Reshaping a minibinder against a SiaC family phosphoprotein

The starting design is a helical minibinder of 93 residues. It lays its second helix across a helix, a loop and a strand near the C-terminus of its target, a SiaC family regulatory phosphoprotein from Marinoscillum sp. Every structure and binding effect described here is computed, not measured.

Target: MTTFTTSAPVTPTSAPAEKLILRYVADADMIAAKGRSTGLEVLPAYSQLIEKASKHFEHSNKLNCYFHFSVINASTTKLLFNLFSMLTKETRKGNQVTIYWVVEQDDEDLIDVGLDFKNALNLDFRITIK

Starting design: MKEERRKKIKRRIARAMKSEDEEVIEALAYAVIKSMRDMIEIDPEFIKGLKELIEKAFEVSPEVAEKFKEGKGLGEMLPPELKELKEELLKEL

Here is the predicted structure of the unmutated complex.
Amino acid sequence: MTTFTTSAPVTPTSAPAEKLILRYVADADMIAAKGRSTGLEVLPAYSQLIEKASKHFEHSNKLNCYFHFSVINASTTKLLFNLFSMLTKETRKGNQVTIYWVVEQDDEDLIDVGLDFKNALNLDFRITIK
Amino acid sequence: MKEERRKKIKRRIARAMKSEDEEVIEALAYAVIKSMRDMIEIDPEFIKGLKELIEKAFEVSPEVAEKFKEGKGLGEMLPPELKELKEELLKEL
Repeated sequence: MTTFTTSAPVTPTSAPAEKLILRYVADADMIAAKGRSTGLEVLPAYSQLIEKASKHFEHSNKLNCYFHFSVINASTTKLLFNLFSMLTKETRKGNQVTIYWVVEQDDEDLIDVGLDFKNALNLDFRITIK
Repeated sequence: MKEERRKKIKRRIARAMKSEDEEVIEALAYAVIKSMRDMIEIDPEFIKGLKELIEKAFEVSPEVAEKFKEGKGLGEMLPPELKELKEELLKEL
């Protein structure tokens, strides 16, 4: 049994909030997420994204997912785990899923989060340091 | 807070030295350097471990080594307090 423990960082920086960008592009077999994911208002967007990702495989056998966060919280980590777990099930059906976890070289907390996901999930999970 | 950071650094070095995954090794090298940069005064006991970790990163990834020669990647992350370590690593390349 793999125990997954997450601790989403909350940056002490109080600069104006960077927007969260969540995109699903069916024709490109792509999900992209970028920016700050900390507000309660983002939860419905993640639920919608998970639904779209699950239906994507009715029309395609491939999905590439790009994540480049500046800040995430525990709620976001939980939602991402749900998404990645569903995508793991898709790979068992023979669908090709690749996760690109893009982190800044000085963001040790998001590096840790990526390493935890990579260790806990049976996915093609790639960590890129920028 | 100081003690928690030290435990985390040790755990990361140990994990990286056990790993065969170049992405894991590289990511842990960045995390260790960042954590050491955040120390008020860098603890010398971690310098040997960091050196071994970076040497392993060079071994598993020629790209990491090339970036280091150019003063990029891990090379730009090393703080000035570790200038001697950086020079030692460059001599190995």

Binder residues V24, A27 and L28 gather around target L115, and binder Y30 lies against target Q105 and I129. Charges flank this greasy middle: binder D21 and E23 pair with target K118, and binder R12 with target E108 and D112. All residues numbered above 100 belong to the target. Each variant is made from, and compared with, the best design so far, called the parent.

The first mutation, A27->Y, replaces a helix 2 alanine that rests against target L115. The change is predicted to hurt binding badly. No reliable complex emerges, probably because a tyrosine ring cannot fit where a methyl group sat.

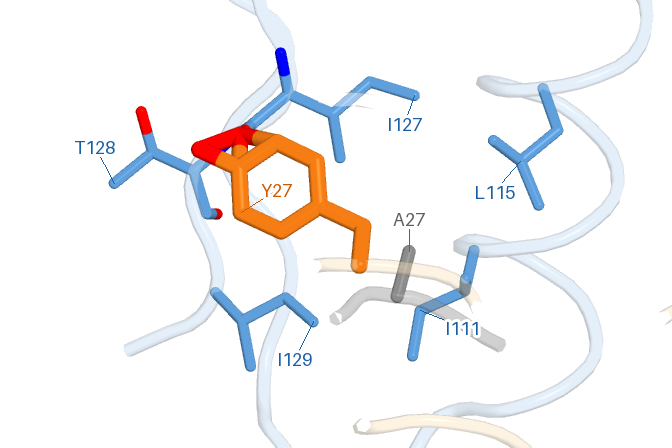
A27->Y near target I111, L115 and I129, with the old side chain gray, the new one orange and target residues blue. The close-ups each come from a single predicted structure, whose polar contacts are dashed; only those that persist from model to model count as bonds in the text.

E26->L alters the neighboring glutamate, which has no lasting contact with the target. In the model, this raises affinity, and the variant becomes the parent. The leucine makes no steady contact either, so contacts do not explain the gain. Shedding a negative charge near an acidic target surface may help.

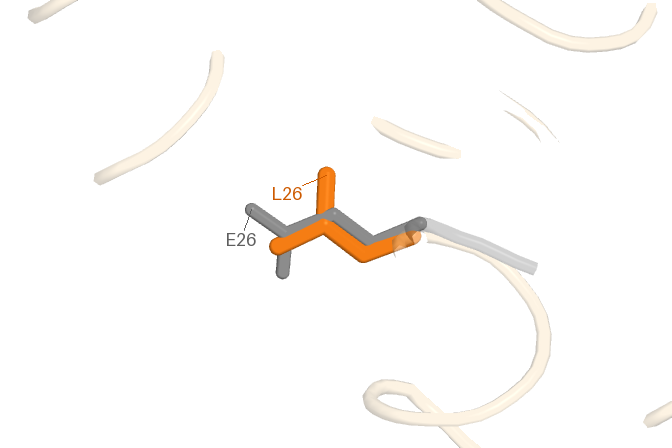
E26->L, with no target residue near enough to draw.

A27->M swaps the alanine against target L115 for a long, flexible side chain. Predicted binding falls far behind the parent's, and the binder finds no convincing position. Methionine suits a leucine partner chemically, so size is the likely problem.

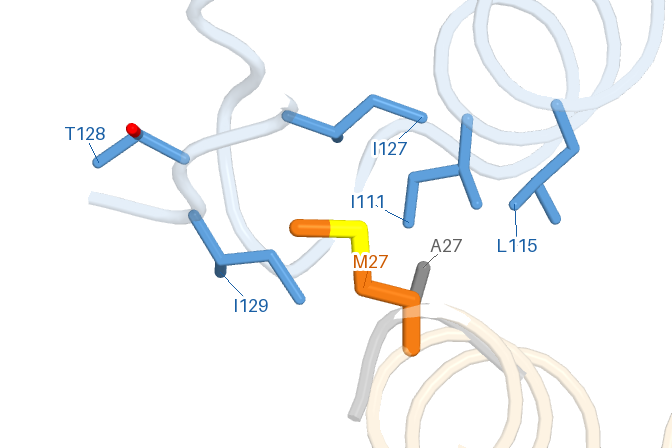
A27->M beside target I111, L115 and I129.

D38->N neutralizes a helix 2 aspartate that lies close to the like charge of target E108. Modelled binding drops sharply, with no dependable complex. Relieving a repulsion ought to help, so the contacts offer no explanation. The aspartate may serve the binder's own structure.

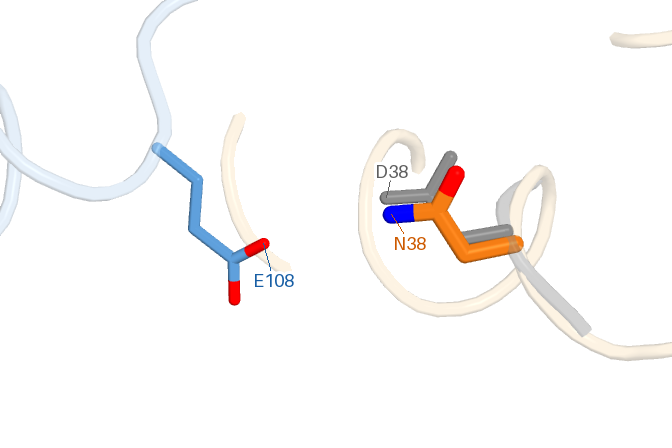
D38->N near target E108, with the variant laid onto the earlier design's pose.

S35->A removes the hydroxyl from a helix 2 serine that only grazes target E108 in the parent. The change seems to hurt predicted binding. Alanine grazes E108 just as lightly, but a hydroxyl may be the better neighbor for a carboxylate.

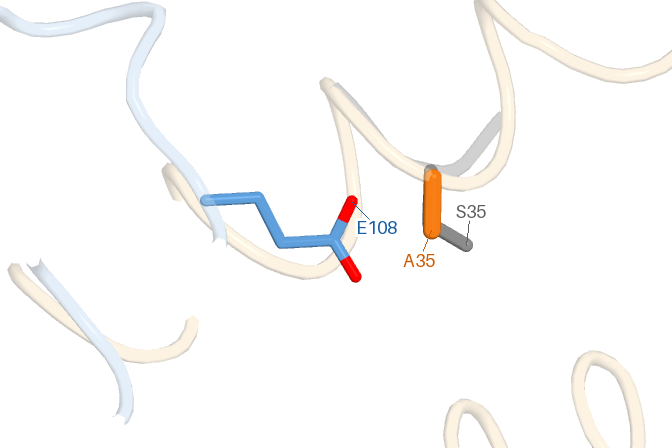
S35->A beside target E108.

A27->Y is tried again, now with L26 next door, replacing the alanine that touches target L115. It greatly lowers computed affinity. Once more there is no trustworthy complex, which suggests that L26 makes no extra room for the ring.

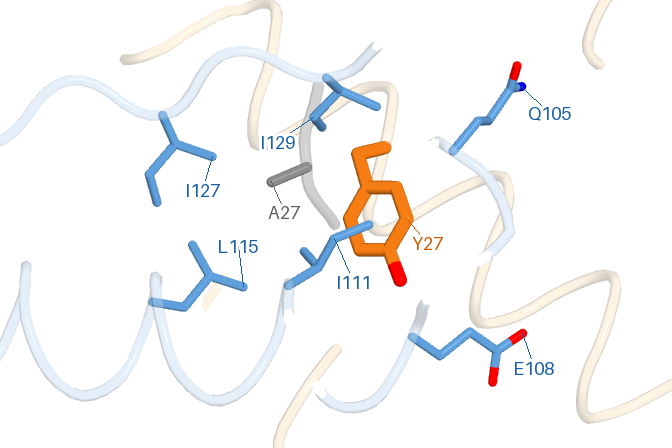
A27->Y among target Q105, I111, L115 and I129.

The next variant combines R12->H, A27->E, L28->I and K34->V. In the parent, R12 on helix 1 pairs with target E108 and D112, A27 and L28 touch L115, and K34 on helix 2 lies against D106 and E108. Predicted binding trails the parent's by a wide margin, without a settled pose. Losing two positive charges beside target acids and putting an acid against a leucine could each be costly, but the effects cannot be separated.

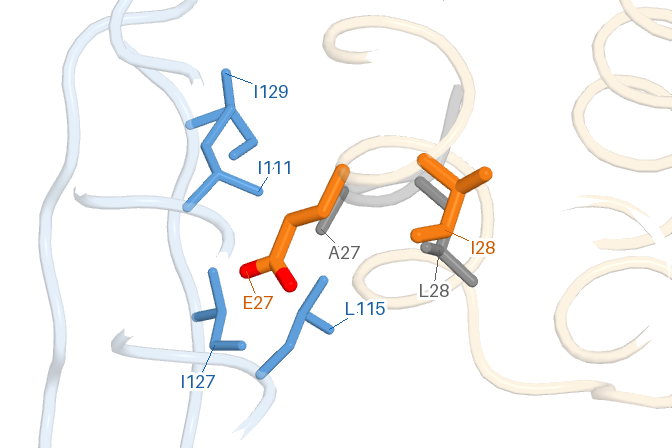
A27->E and L28->I near target I111 and L115, with the variant laid onto the earlier design's pose.

R12->L, R15->I, E23->Q and K34->A arrive together. R12 and K34 face the acids around target E108, and R15 on helix 1 brushes L115 and N119. E23 pairs with target K118, leans on R126 and hydrogen bonds to the I127 backbone. Binding drops steeply in the model, and no credible complex forms. Stripping four charges from the binding face probably spoils the electrostatic match, though no one mutation can be blamed.

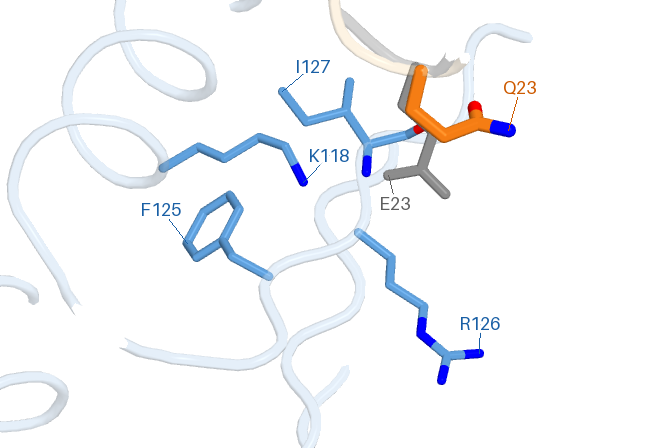
E23->Q near target K118, R126 and I127, with the variant laid onto the earlier design's pose.

Another variant carries R15->N, L28->W, Y30->M and S35->Y. R15 lightly touches target L115 and N119, L28 presses on L115, Y30 covers Q105 and I129, and S35 skims E108. The set is predicted to do serious harm, leaving the binder's placement uncertain. Two new aromatic rings may crowd the interface, although the other two mutations could also contribute.

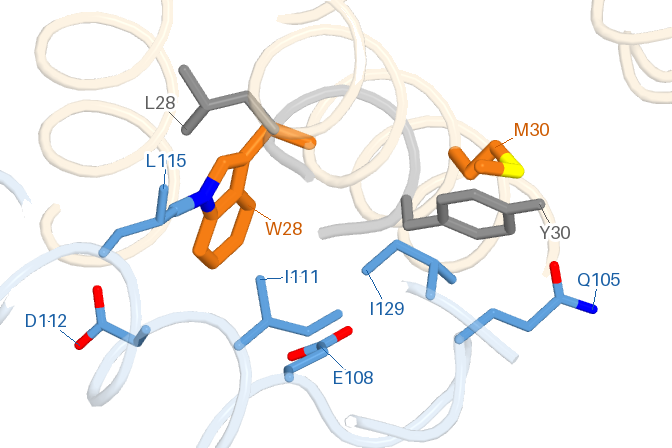
L28->W and Y30->M near target Q105, I111, L115 and I129.

Y30->S shrinks the tyrosine that lies on target Q105 and I129. Computed affinity is far lower, and no stable docking is found. Serine is presumably too short to cover the isoleucine and the glutamine as the broad ring does.

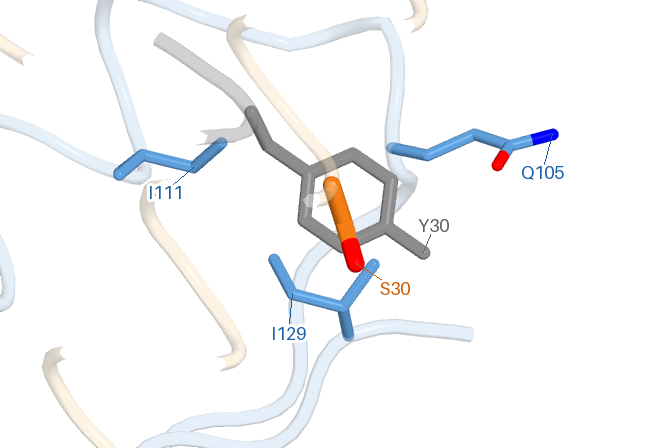
Y30->S beside target Q105, I111 and I129.

V24->T puts a hydroxyl in place of one methyl on a valine that touches target L115 and K118. Predicted binding surpasses the parent's, and this variant takes over. Threonine keeps the L115 contact but not the one with K118, and binder R12 no longer presses against E108. Lost contacts do not account for a gain, though a partly polar side chain may suit this border between a leucine and a lysine.

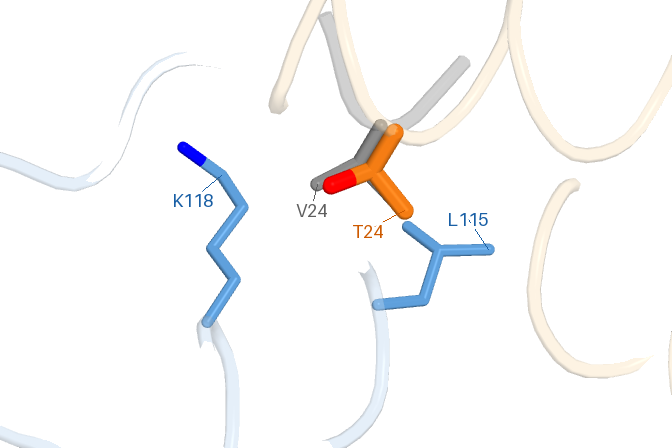
V24->T beside target L115 and K118.

D21->H replaces the loop aspartate that forms a salt bridge with target K118. Modelled binding plunges, and the complex is no longer well defined. Histidine has no negative charge to offer the lysine, so the acid probably anchors this end of the interface.

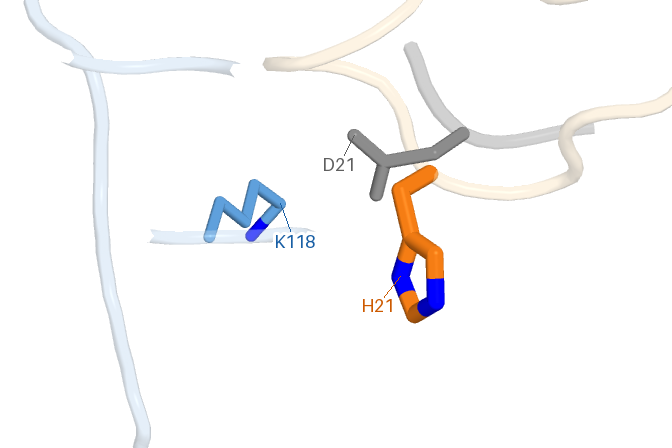
D21->H near target K118.

I42->E charges a loop isoleucine beyond helix 2 that has no regular contact with the target. The change is predicted to hurt a great deal, and no reliable pose remains. Interface contacts cannot explain this, but the isoleucine may help hold the binder's fold together.

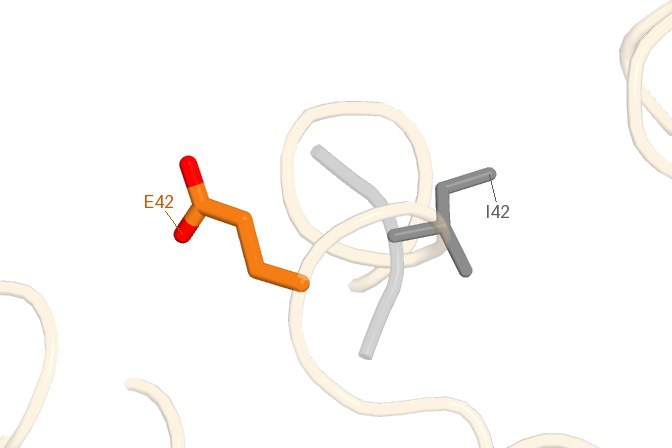
I42->E, with the variant laid onto the earlier design's pose and no target residue near enough to draw.

T24->E, A57->V, G75->I and M77->N are made at once. T24 touches target L115 and the loop residue M77 lies on Q105 and D106, while A57 on helix 3 and G75 in a loop have no steady partners. Predicted affinity is about unchanged, so the parent stays. E24 touches both L115 and K118, N77 hydrogen bonds to Q105, and V57 and I75 make no lasting contact. Binder R12 settles back against E108, while E23 loses its salt bridge to K118. These gains and losses may cancel.

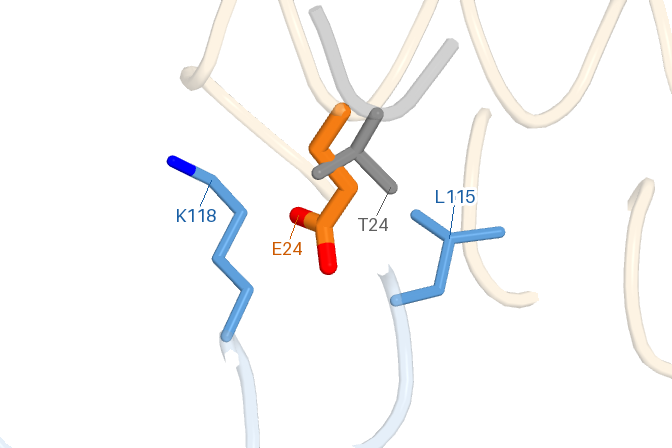
T24->E beside target L115 and K118.

R15->L, E23->A, L28->A and K34->D come next. In this parent, R15 hydrogen bonds to the backbone of target L115, E23 engages K118, R126 and I127, L28 rests on L115, and K34 meets D106 and E108. Computed binding is far weaker than the parent's, with no convincing complex. An aspartate facing two target acids is a plausible culprit, but three other contacting side chains change with it.

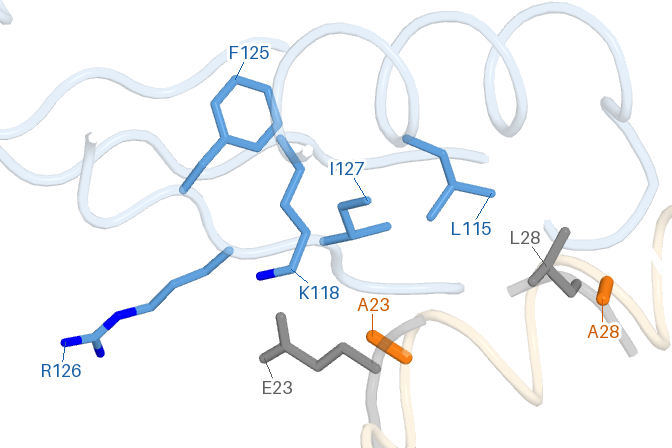
E23->A and L28->A near target L115, K118 and I127, with the variant laid onto the earlier design's pose.

K48->E reverses a charge on helix 3, at a position with no consistent target contact. Binding holds roughly steady in the model, and the mutation is not kept. The glutamate also finds no partner, and the only difference is that binder R12 leans on E108 again. Charge seems to matter little at this spot.

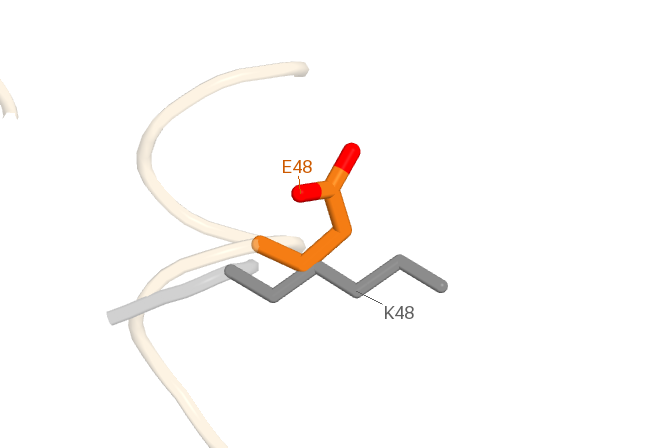
K48->E, with no target residue near enough to draw.

D21->E, L28->G, V32->T and A57->I make up another variant. D21 pairs with target K118 and L28 sits on L115, while V32 on helix 2 and A57 on helix 3 have no steady target contacts. The combination is predicted to help greatly, and it becomes the parent. E21 keeps the K118 salt bridge, G28 just grazes I111, and T32 and I57 remain without partners.

The wider interface rearranges. Helix 1 gains three salt bridges, from binder R5 to target E108, K8 to D109 and R11 to D116. Binder E23 gives up its bonds to K118 and I127, T24 leaves L115, and A27 now rests on I111 and I129. Removing the leucine's bulk and lengthening the acid at 21 may let the binder shift and bring helix 1 closer, but no variant isolates any of the four mutations.

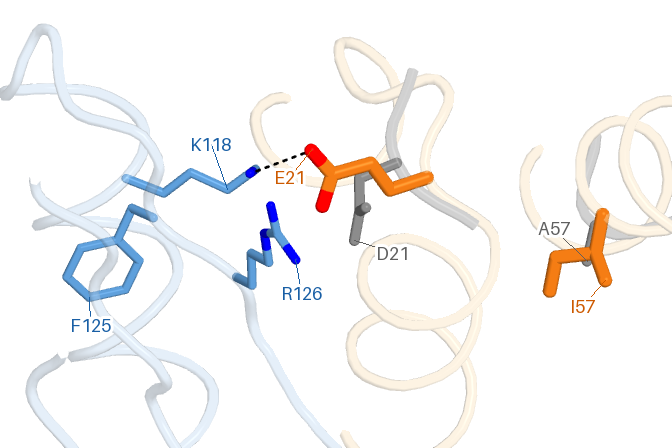
D21->E and A57->I, with target K118, F125 and R126 drawn and the old binder laid onto the new pose.

A27->Q enlarges the alanine that now sits against target I111 and I129. This sharply lowers predicted affinity, and no dependable pose is found. The position appears to be just as cramped in the new arrangement, and a polar amide is a poor partner for two isoleucines.

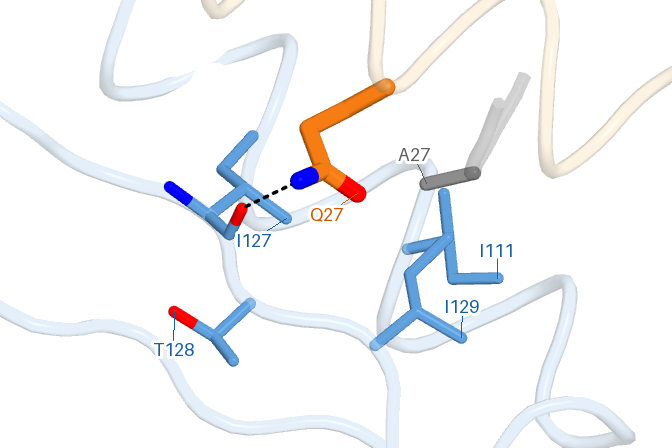
A27->Q beside target I111, I127 and I129.

R11->E, A27->G, Y30->Q and D38->N are combined. R11 pairs with target D116, A27 touches I111 and I129, Y30 lies on Q105 and I129, and D38 is near E108. Modelled binding falls far short of the parent's, and the complex becomes uncertain. The set turns a salt bridge into a likely repulsion, thins the hydrophobic contact and repeats a mutation that fared badly alone, so several causes are possible.

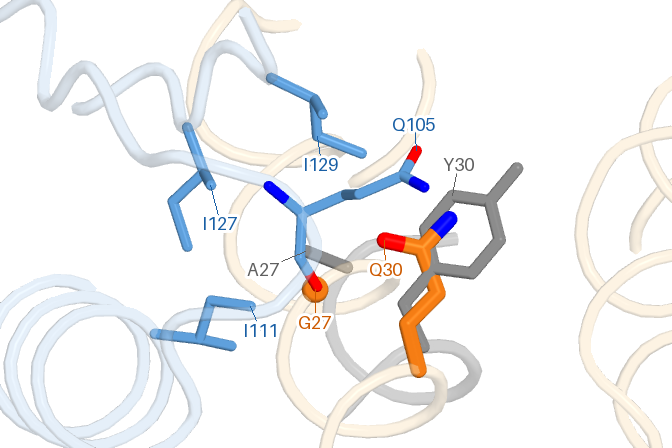
A27->G and Y30->Q near target Q105, I111 and I129, with the variant laid onto the earlier design's pose.

The best design overall carries D21->E, V24->T, E26->L, L28->G, V32->T and A57->I. It is predicted to bind far better than the starting design, and its interface is modelled with confidence.

Final design: MKEERRKKIKRRIARAMKSEEEETILAGAYATIKSMRDMIEIDPEFIKGLKELIEKIFEVSPEVAEKFKEGKGLGEMLPPELKELKEELLKEL

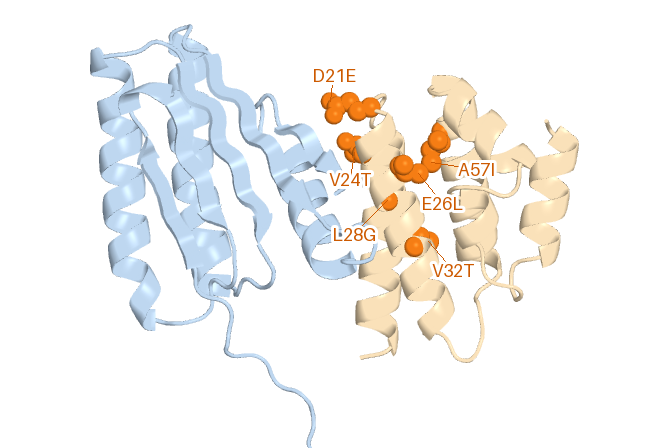
The whole final complex, with the target pale blue, the binder pale orange and the side chains that differ from the start as orange spheres.

For this target, the predictions favor a close hydrophobic fit bordered by complementary charges. Binder L26, A27, Y30 and A31 cover target I111 and I129. Position 27 does best as alanine and position 30 with its broad ring, while the best design has no side chain at 28. Positive residues at binder positions 5, 8, 11, 12, 15 and 34 meet the acidic stripe of target E108, D109, D112 and D116, with S35 adding a hydrogen bond to E108. At the other end, target K118 is best served by an acid at 21, with threonine preferred to valine at 24. Binder K18 hydrogen bonds to target N119, and E23 to the backbone of I129.

The predictions argue against enlarging A27, shrinking Y30, or losing the acid at 21 or the hydroxyl at 35. Removing positive charges that face the acidic stripe also looks unfavorable, though it is tested only in combinations. D38 and I42 are best left alone, even though their contacts with the target do not reveal why.